Engineer: What is the target, and where is the site?

Analyst: It is a ZPR1 zinc finger domain-containing protein from Candidatus Sysuiplasma superficiale, possibly just one domain. The site spans a helix, a neighboring strand and nearby loops.

Engineer: The target sequence is: MPCIACGERKMINTLTSLTLPYIGRAMQTTYVCGSCGFKHSDLIILENKGPTRFELSVESARALDSKIVRSNSGTIRIPEIGTNIEPGTASECFITNVEGVLNRISDVVSLVKMDAEQDVYERCERLLERIDRMKEGNEPFHLVVEDPYGNSAIIGKDVSVTELDENQARLLQTGETTFDISSGGPGGFMNTGPKRQ

The starting nanobody is: EVQLVESGGGLVQPGGSLRLSCAASGSTFVALLAAWYRQAPGKGRELVAGISRKGKTKYADSVKGRFTISRDNAKNTLYLQMNSLRPEDTAVYYCAFQVFNLSGFALKFYWGQGTLVTVSS

The two are predicted to dock like this:
Amino acid sequence: MPCIACGERKMINTLTSLTLPYIGRAMQTTYVCGSCGFKHSDLIILENKGPTRFELSVESARALDSKIVRSNSGTIRIPEIGTNIEPGTASECFITNVEGVLNRISDVVSLVKMDAEQDVYERCERLLERIDRMKEGNEPFHLVVEDPYGNSAIIGKDVSVTELDENQARLLQTGETTFDISSGGPGGFMNTGPKRQ
Amino acid sequence: EVQLVESGGGLVQPGGSLRLSCAASGSTFVALLAAWYRQAPGKGRELVAGISRKGKTKYADSVKGRFTISRDNAKNTLYLQMNSLRPEDTAVYYCAFQVFNLSGFALKFYWGQGTLVTVSS
Repeated sequence: MPCIACGERKMINTLTSLTLPYIGRAMQTTYVCGSCGFKHSDLIILENKGPTRFELSVESARALDSKIVRSNSGTIRIPEIGTNIEPGTASECFITNVEGVLNRISDVVSLVKMDAEQDVYERCERLLERIDRMKEGNEPFHLVVEDPYGNSAIIGKDVSVTELDENQARLLQTGETTFDISSGGPGGFMNTGPKRQ
Repeated sequence: EVQLVESGGGLVQPGGSLRLSCAASGSTFVALLAAWYRQAPGKGRELVAGISRKGKTKYADSVKGRFTISRDNAKNTLYLQMNSLRPEDTAVYYCAFQVFNLSGFALKFYWGQGTLVTVSS
């Protein structure tokens, strides 16, 4: 297949087996272009049941160590701060923990703050303070991972798993950037973070 | 459709220097925020240096004075000049470009695959 970075037909595919606690066997795929060195990785959970949502209530510091397995198609959400980490076009598959997700968000907010003025600066500061409390286990929140192909997961105690219906999976596949988390349906959350249109 | 290609890693002795590059290809649409992260064995991925659209920079305390981040917007390229390297700098280094949507505060992260830097005698 042609390399998406340089167009040459020099891609080399490597497969690696993994066994993940609680979720079973997975395969990590790695493609490397022999011409330009472009590298792309993704993850497939072999025992998945199709489109899925994992939910974790993070109510103590212990839950911060729960593991996040995110394939290139996975979306990570924290409704309380209105933040979604959406799939990109480059390889983003990774294994981290809940604290690592918070660190990534706070890193980006810190960078946004560097150029921010007035209300954006103040919103960034409040958000960073809130994330600090969340990382200390002093502010409860929910972490949600959704994957239309079932290749992402949360690994940990008391993790809720839900199969997604066709409409929910379609919305994830069309690349829509934000769920409306202010809806009051079962399992819905009030958005208490920065408000946006 | 941003594609990221990292280069410049390798083996270097303590006190040496390396220059990492990260080229965005495919699209001329440049991410608003650019940064280098690193991940040492057994550690989480940490921010090393970031640079804003306006050229303001931020560095981890452990690399201040030794590392310099820069960007060339005409070439869609991010650089990290690493001087006075120490064994503690051994890690996989990742470039990141972020595009954000202010209306929902939604962020997309574009990562490279990483380039290994090994500092040892």

Analyst: Numbering is sequential along each chain, with no antibody scheme. Nothing here has been made or assayed, so structures and binding effects alike are predictions. Each candidate is compared with the reference, the best design so far.

Engineer: What does F to K at position 105, in CDR3, do?

Analyst: The candidate ranks lower. The binder's F105 rests against target L127, and losing that hydrophobic contact may matter, but the lysine version has no reliable pose to inspect.

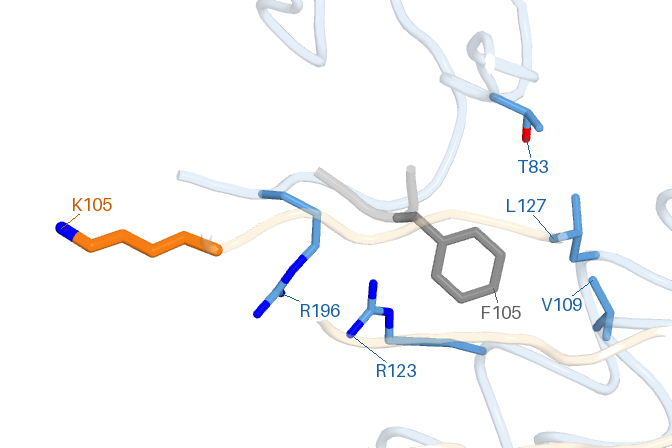
F to K at position 105, overlaid on the earlier pose near target T83 and L127, with the old side chain gray, the new orange and target residues blue. Only one of the repeated predictions is pictured each time, with dashes for its possible hydrogen bonds; the text goes by what most predictions agree on, which may be fewer bonds.

Engineer: And L to I at position 107?

Analyst: Predicted affinity rises, making this the reference. Leucine contacts target V108 and pairs its backbone with N84. In a shifted pose, isoleucine keeps both, reaches target T83 and I105, and adds backbone hydrogen bonding with E86. Its beta-branched shape favors extended backbones, which plausibly helps CDR3 pair with the target strand.

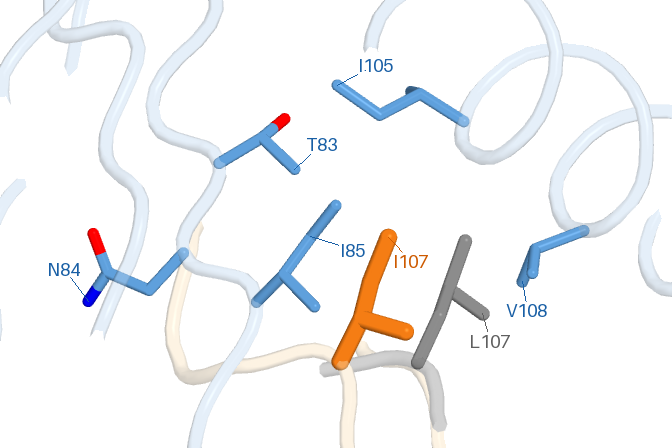
L to I at position 107, with target T83, N84, I105 and V108.

Engineer: What about K to N at position 56, in CDR2?

Analyst: It ranks about level and is not kept. Both side chains touch target M114 and hydrogen-bond to its backbone. Asparagine adds a bond to target D115, perhaps offset by losing a positive charge near that acid.

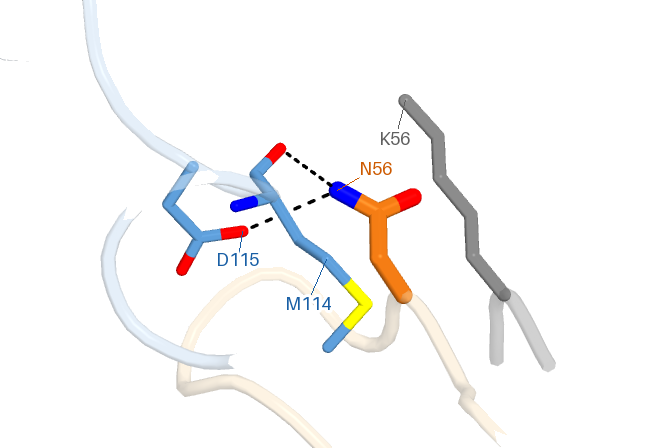
K to N at position 56, with target M114 and D115.

Engineer: How does F to K at position 105 fare on this reference?

Analyst: Predicted affinity falls sharply. Here the binder's F105 hydrogen-bonds through its backbone to target N84. Lysine could do likewise, so that contact doesn't explain the drop, and the candidate's placement is uncertain.

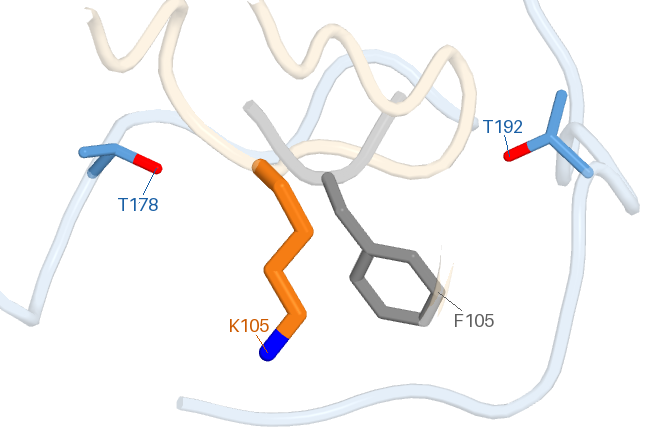
F to K at position 105, with target T178 and T192.

Engineer: Take G to K at position 50, F to L at position 100 and F to Y at position 109 together.

Analyst: They rank far lower, with no trustworthy pose. In the reference, G50 grazes target L111 and M114, F100 meets target V108, V109 and V112, and F109 meets target I85 and V108. Added charge, a smaller side chain or a hydroxyl could each disturb this hydrophobic surface.

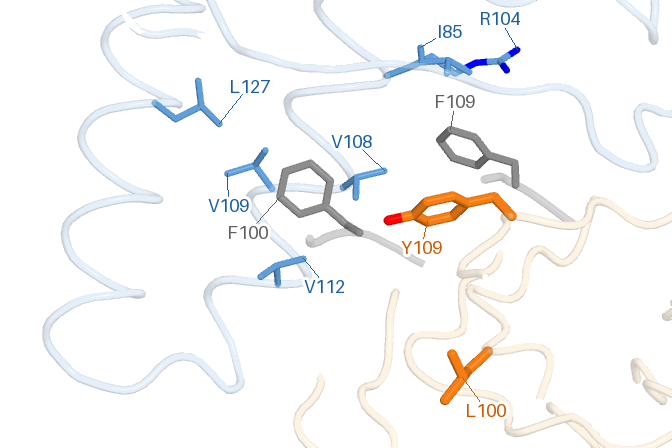
F to Y at position 109 and F to L at position 100, overlaid on the earlier pose near target I85, V108 and V112.

Engineer: What about S to N at position 52 with F to Y at position 105?

Analyst: The pair is predicted to diminish binding greatly. The binder's S52 hydrogen-bonds to target D115, and F105 to N84. Asparagine may be too long for serine's place, but the pose is unresolved and either substitution could be responsible.

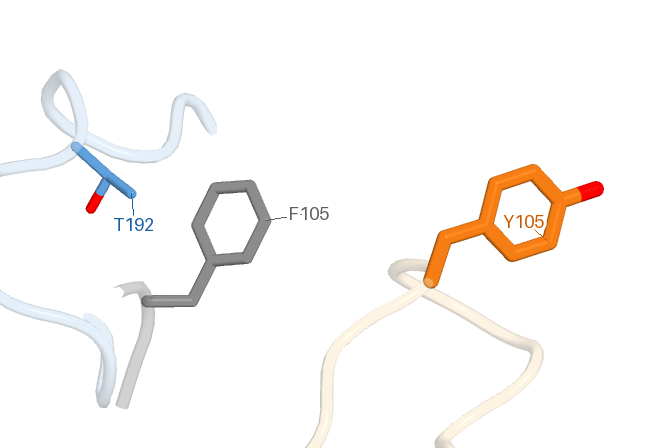
F to Y at position 105, overlaid on the earlier pose near target T192.

Engineer: And K to I at position 58 with F to Y at position 105?

Analyst: Predicted affinity falls steeply, and no dependable pose emerges. The binder's K58 lies along target S110 and M114, which shorter isoleucine might not reach. Tyrosine at 105 appears in both of these paired candidates, though never alone, so the cause stays open.

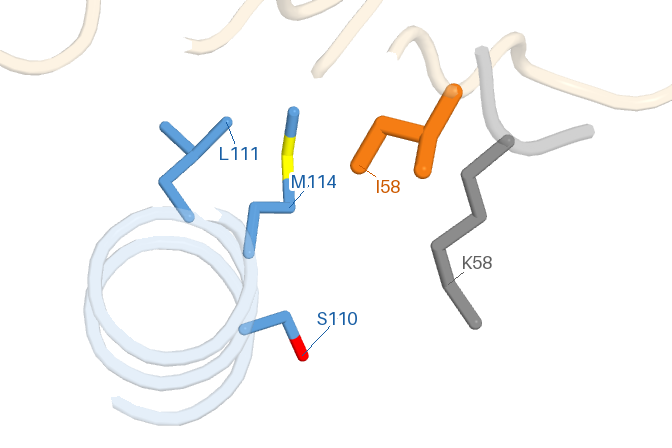
K to I at position 58, with target S110, L111 and M114.

Engineer: What does S to F at position 52 do alone?

Analyst: It ranks much lower. Serine sits against target D115 and hydrogen-bonds to it, whereas phenylalanine is bulky and has no side-chain donor. The new geometry is uncertain, but the position seems to need something small and polar.

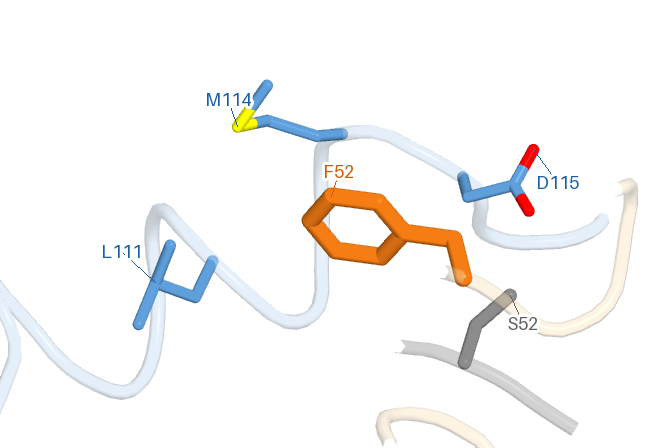
S to F at position 52, with target L111, M114 and D115.

Engineer: Now combine R to P at position 53, K to N at position 56 and F to K at position 105.

Analyst: Predicted affinity rises, and all three enter the reference. The binder's P53 loses arginine's backbone bond to target D115, as proline has no amide hydrogen, while N56 gains a bond there. K105 pairs its backbone with target N84 and touches G82 and T83. The shifted pose also moves the binder's K108 from target E86 to P87 and G88, and brings Y110 against target T89. Alone on the previous reference, N56 is neutral and K105 unfavorable, so context matters. Proline may stiffen CDR2, but its effect is not isolated.

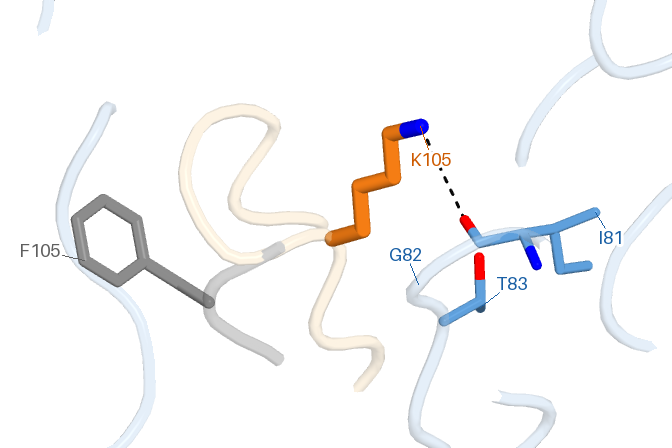
F to K at position 105, with the old binder overlaid on the new pose near target I81, G82 and T83.

Engineer: What about K to R at position 108?

Analyst: Predicted affinity holds steady, so the reference stays. Both residues hydrogen-bond to the backbone of target P87. Arginine gains a salt bridge with E86 but loses contact with G88, apparently an even trade.

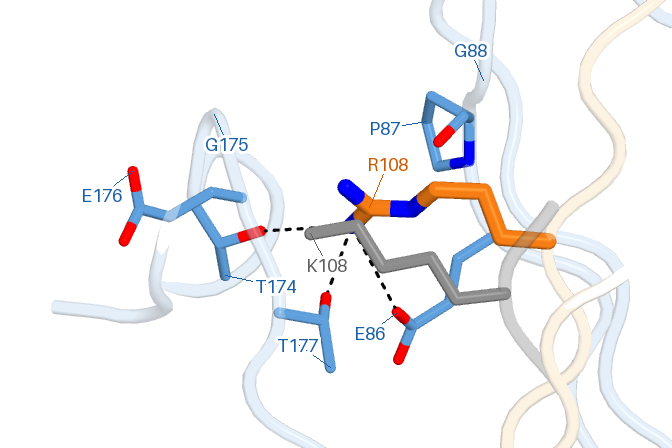
K to R at position 108, with target E86, P87 and G88.

Engineer: Consider S to L at position 27, L to F at position 33 and A to N at position 35, all in CDR1.

Analyst: That candidate ranks far lower. Position 27 stays off the target, and 35 only brushes target L111. The binder's F33 adds target V112 to leucine's L111 contact, but the pose moves, and CDR3 loses contacts with target T83 and E86. Extra bulk near the helix may displace the binder.

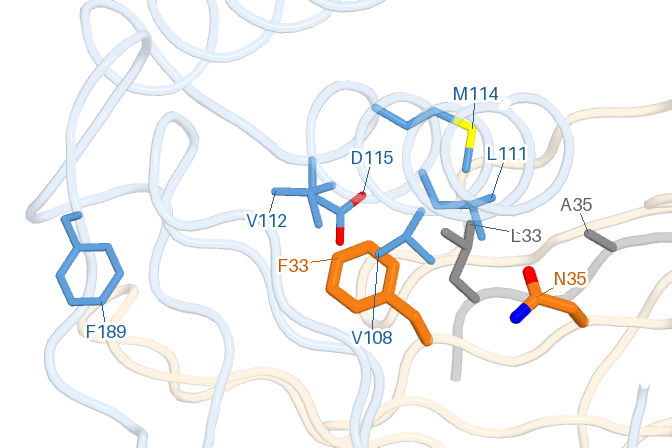
L to F at position 33 and A to N at position 35, with target L111 and V112.

Engineer: And F to Y at position 100 with N to Y at position 101?

Analyst: Predicted affinity falls a long way. The binder's Y100 keeps target V112 but loses V108 and V109, and position 101 makes no lasting contact either way. CDR3 also slips off target T83, P87 and G88. A hydroxyl may suit those valines poorly, though Y101 could contribute.

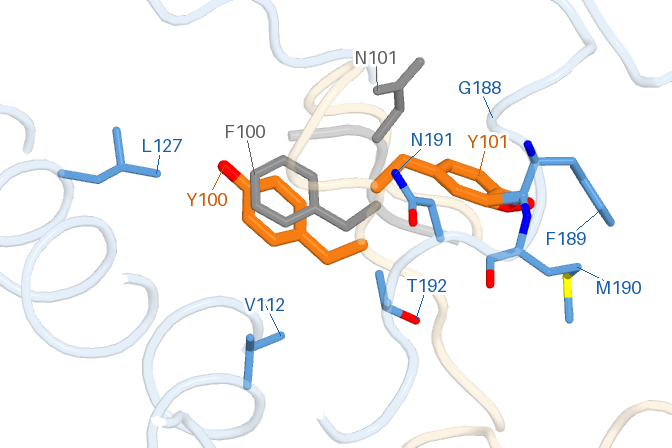
F to Y at position 100 and N to Y at position 101, with target V112, L127 and F189.

Engineer: What of T to M at position 28, L to Y at position 33 and N to D at position 101?

Analyst: These are predicted to diminish binding severely, leaving no credible pose. Of the original residues, only L33 steadily contacts the target, at L111. Aromatic bulk there is again a suspect, without being isolated.

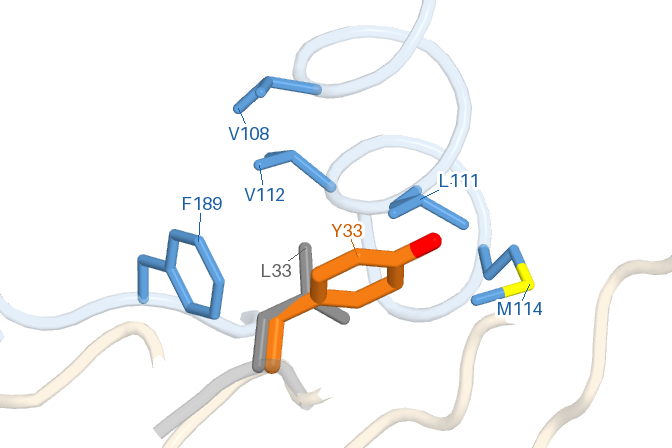
L to Y at position 33, overlaid on the earlier pose near target L111 and V112.

Engineer: How about L to I at position 33?

Analyst: It ranks about the same, so leucine stays. Isoleucine keeps target L111 and adds V112, suggesting that a similarly sized aliphatic residue serves equally well.

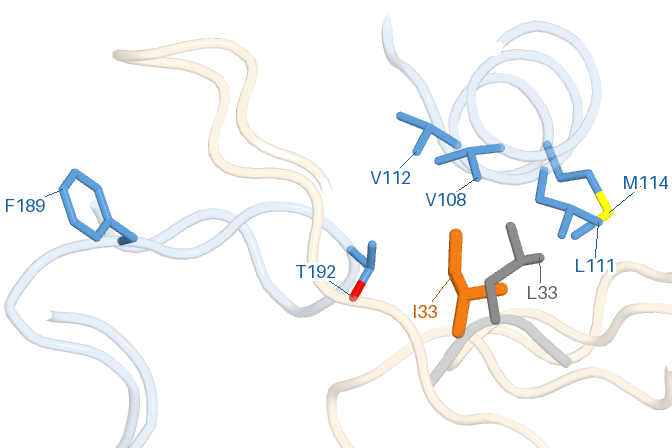
L to I at position 33, with target L111 and V112.

Engineer: And G to P at position 104?

Analyst: Predicted affinity is essentially unchanged, and glycine remains. Proline gives up a faint contact with target G82. The binder's K105 gains a backbone bond to G82 and contact with target L127, while K108 loses target G88. These changes seem to cancel.

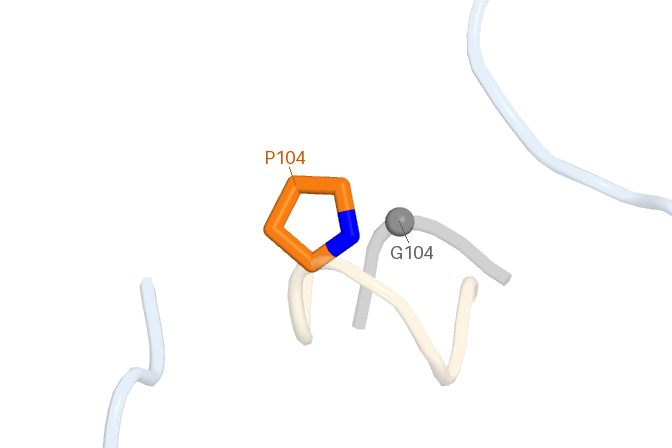
G to P at position 104, with no target residue close enough to draw.

Engineer: Take L to P at position 32, L to R at position 33 and V to D at position 99.

Analyst: The candidate ranks much lower. The binder's R33 keeps target L111, bonds to its backbone, reaches V112 and forms a salt bridge with D115. But the pose shifts, separating N56 from target M114 and K58 from target S110. Positions 32 and 99 make no stable target contact before or after, so proline and aspartate might act by distorting the binder's loops.

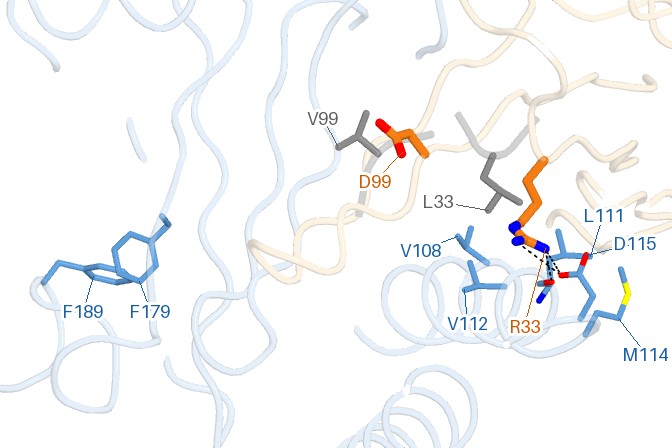
L to R at position 33 and V to D at position 99, with target L111, V112 and D115.

Engineer: What about Q to I at position 98 with K to R at position 108?

Analyst: The pair is predicted to boost binding and becomes the reference. Glutamine only skims target V108 and L111, whereas isoleucine settles against V108. The binder's R108 trades lysine's contacts with target P87 and G88 for a salt bridge with E86 and bonds to the backbones of G175 and T178. Framework Y37 gains a hydrogen bond to target D107. Since arginine alone is neutral, the hydrophobic I98 probably makes the difference, possibly in concert with it.

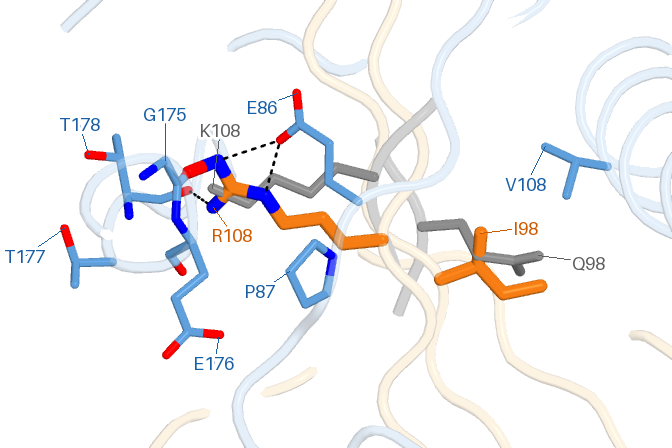
K to R at position 108 and Q to I at position 98, with target E86, V108, G175 and T178.

Engineer: And K to H at position 54 with S to V at position 103?

Analyst: Predicted affinity stays about level, and neither is kept. Histidine, like lysine, touches and hydrogen-bonds to target D115, while position 103 stays clear of the target. The binder's K58 loses target M114 with no evident net cost.

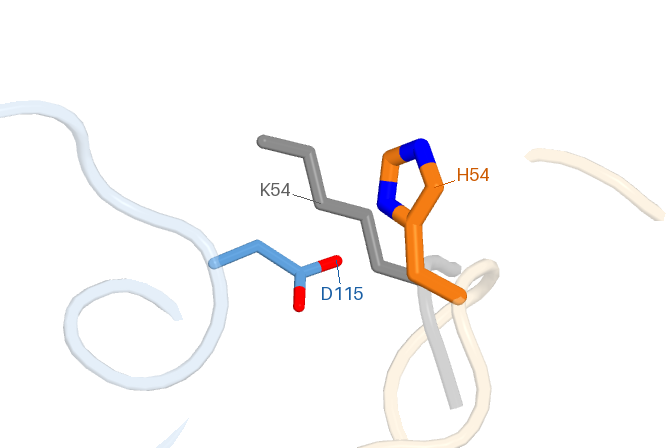
K to H at position 54, with the old binder overlaid on the new pose near target D115.

Engineer: Which design is best overall?

Analyst: The one carrying P53, N56, I98, K105, I107 and R108. It ranks far higher than the start, with a confidently predicted interface.

Its sequence is: EVQLVESGGGLVQPGGSLRLSCAASGSTFVALLAAWYRQAPGKGRELVAGISPKGNTKYADSVKGRFTISRDNAKNTLYLQMNSLRPEDTAVYYCAFIVFNLSGKAIRFYWGQGTLVTVSS

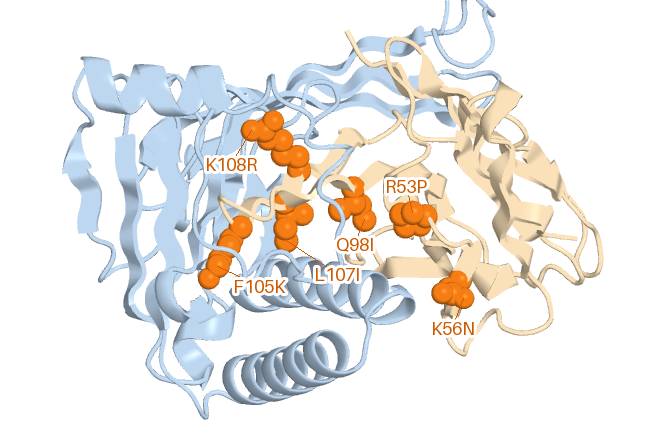
The final complex, with the target pale blue, the binder pale orange and side chains that differ from the start as orange spheres.

Engineer: What does this target want from a binder?

Analyst: The predictions favor hydrophobic cover for the target helix around V108, L111 and V112, supplied by the binder's I98, F100, I107, F109 and a leucine or isoleucine at 33. They favor CDR3 backbone pairing with target N84 and E86, with beta-branched I107 at its center. The binder's K105 and R108 accompany gains only in combination.

Polar partners surround that core: the binder's S52, K54 and N56 meet target D115, Y37 meets target D107, and R108 meets target E86. The clearest thing to avoid is a bulky hydrophobe at binder position 52. Aromatics or arginine at 33, tyrosine at 100, 105 or 109, and leucine at 100 also look risky, though they appear only alongside other substitutions. An added salt bridge does not by itself raise predicted affinity, and it is a poor trade if existing contacts come apart.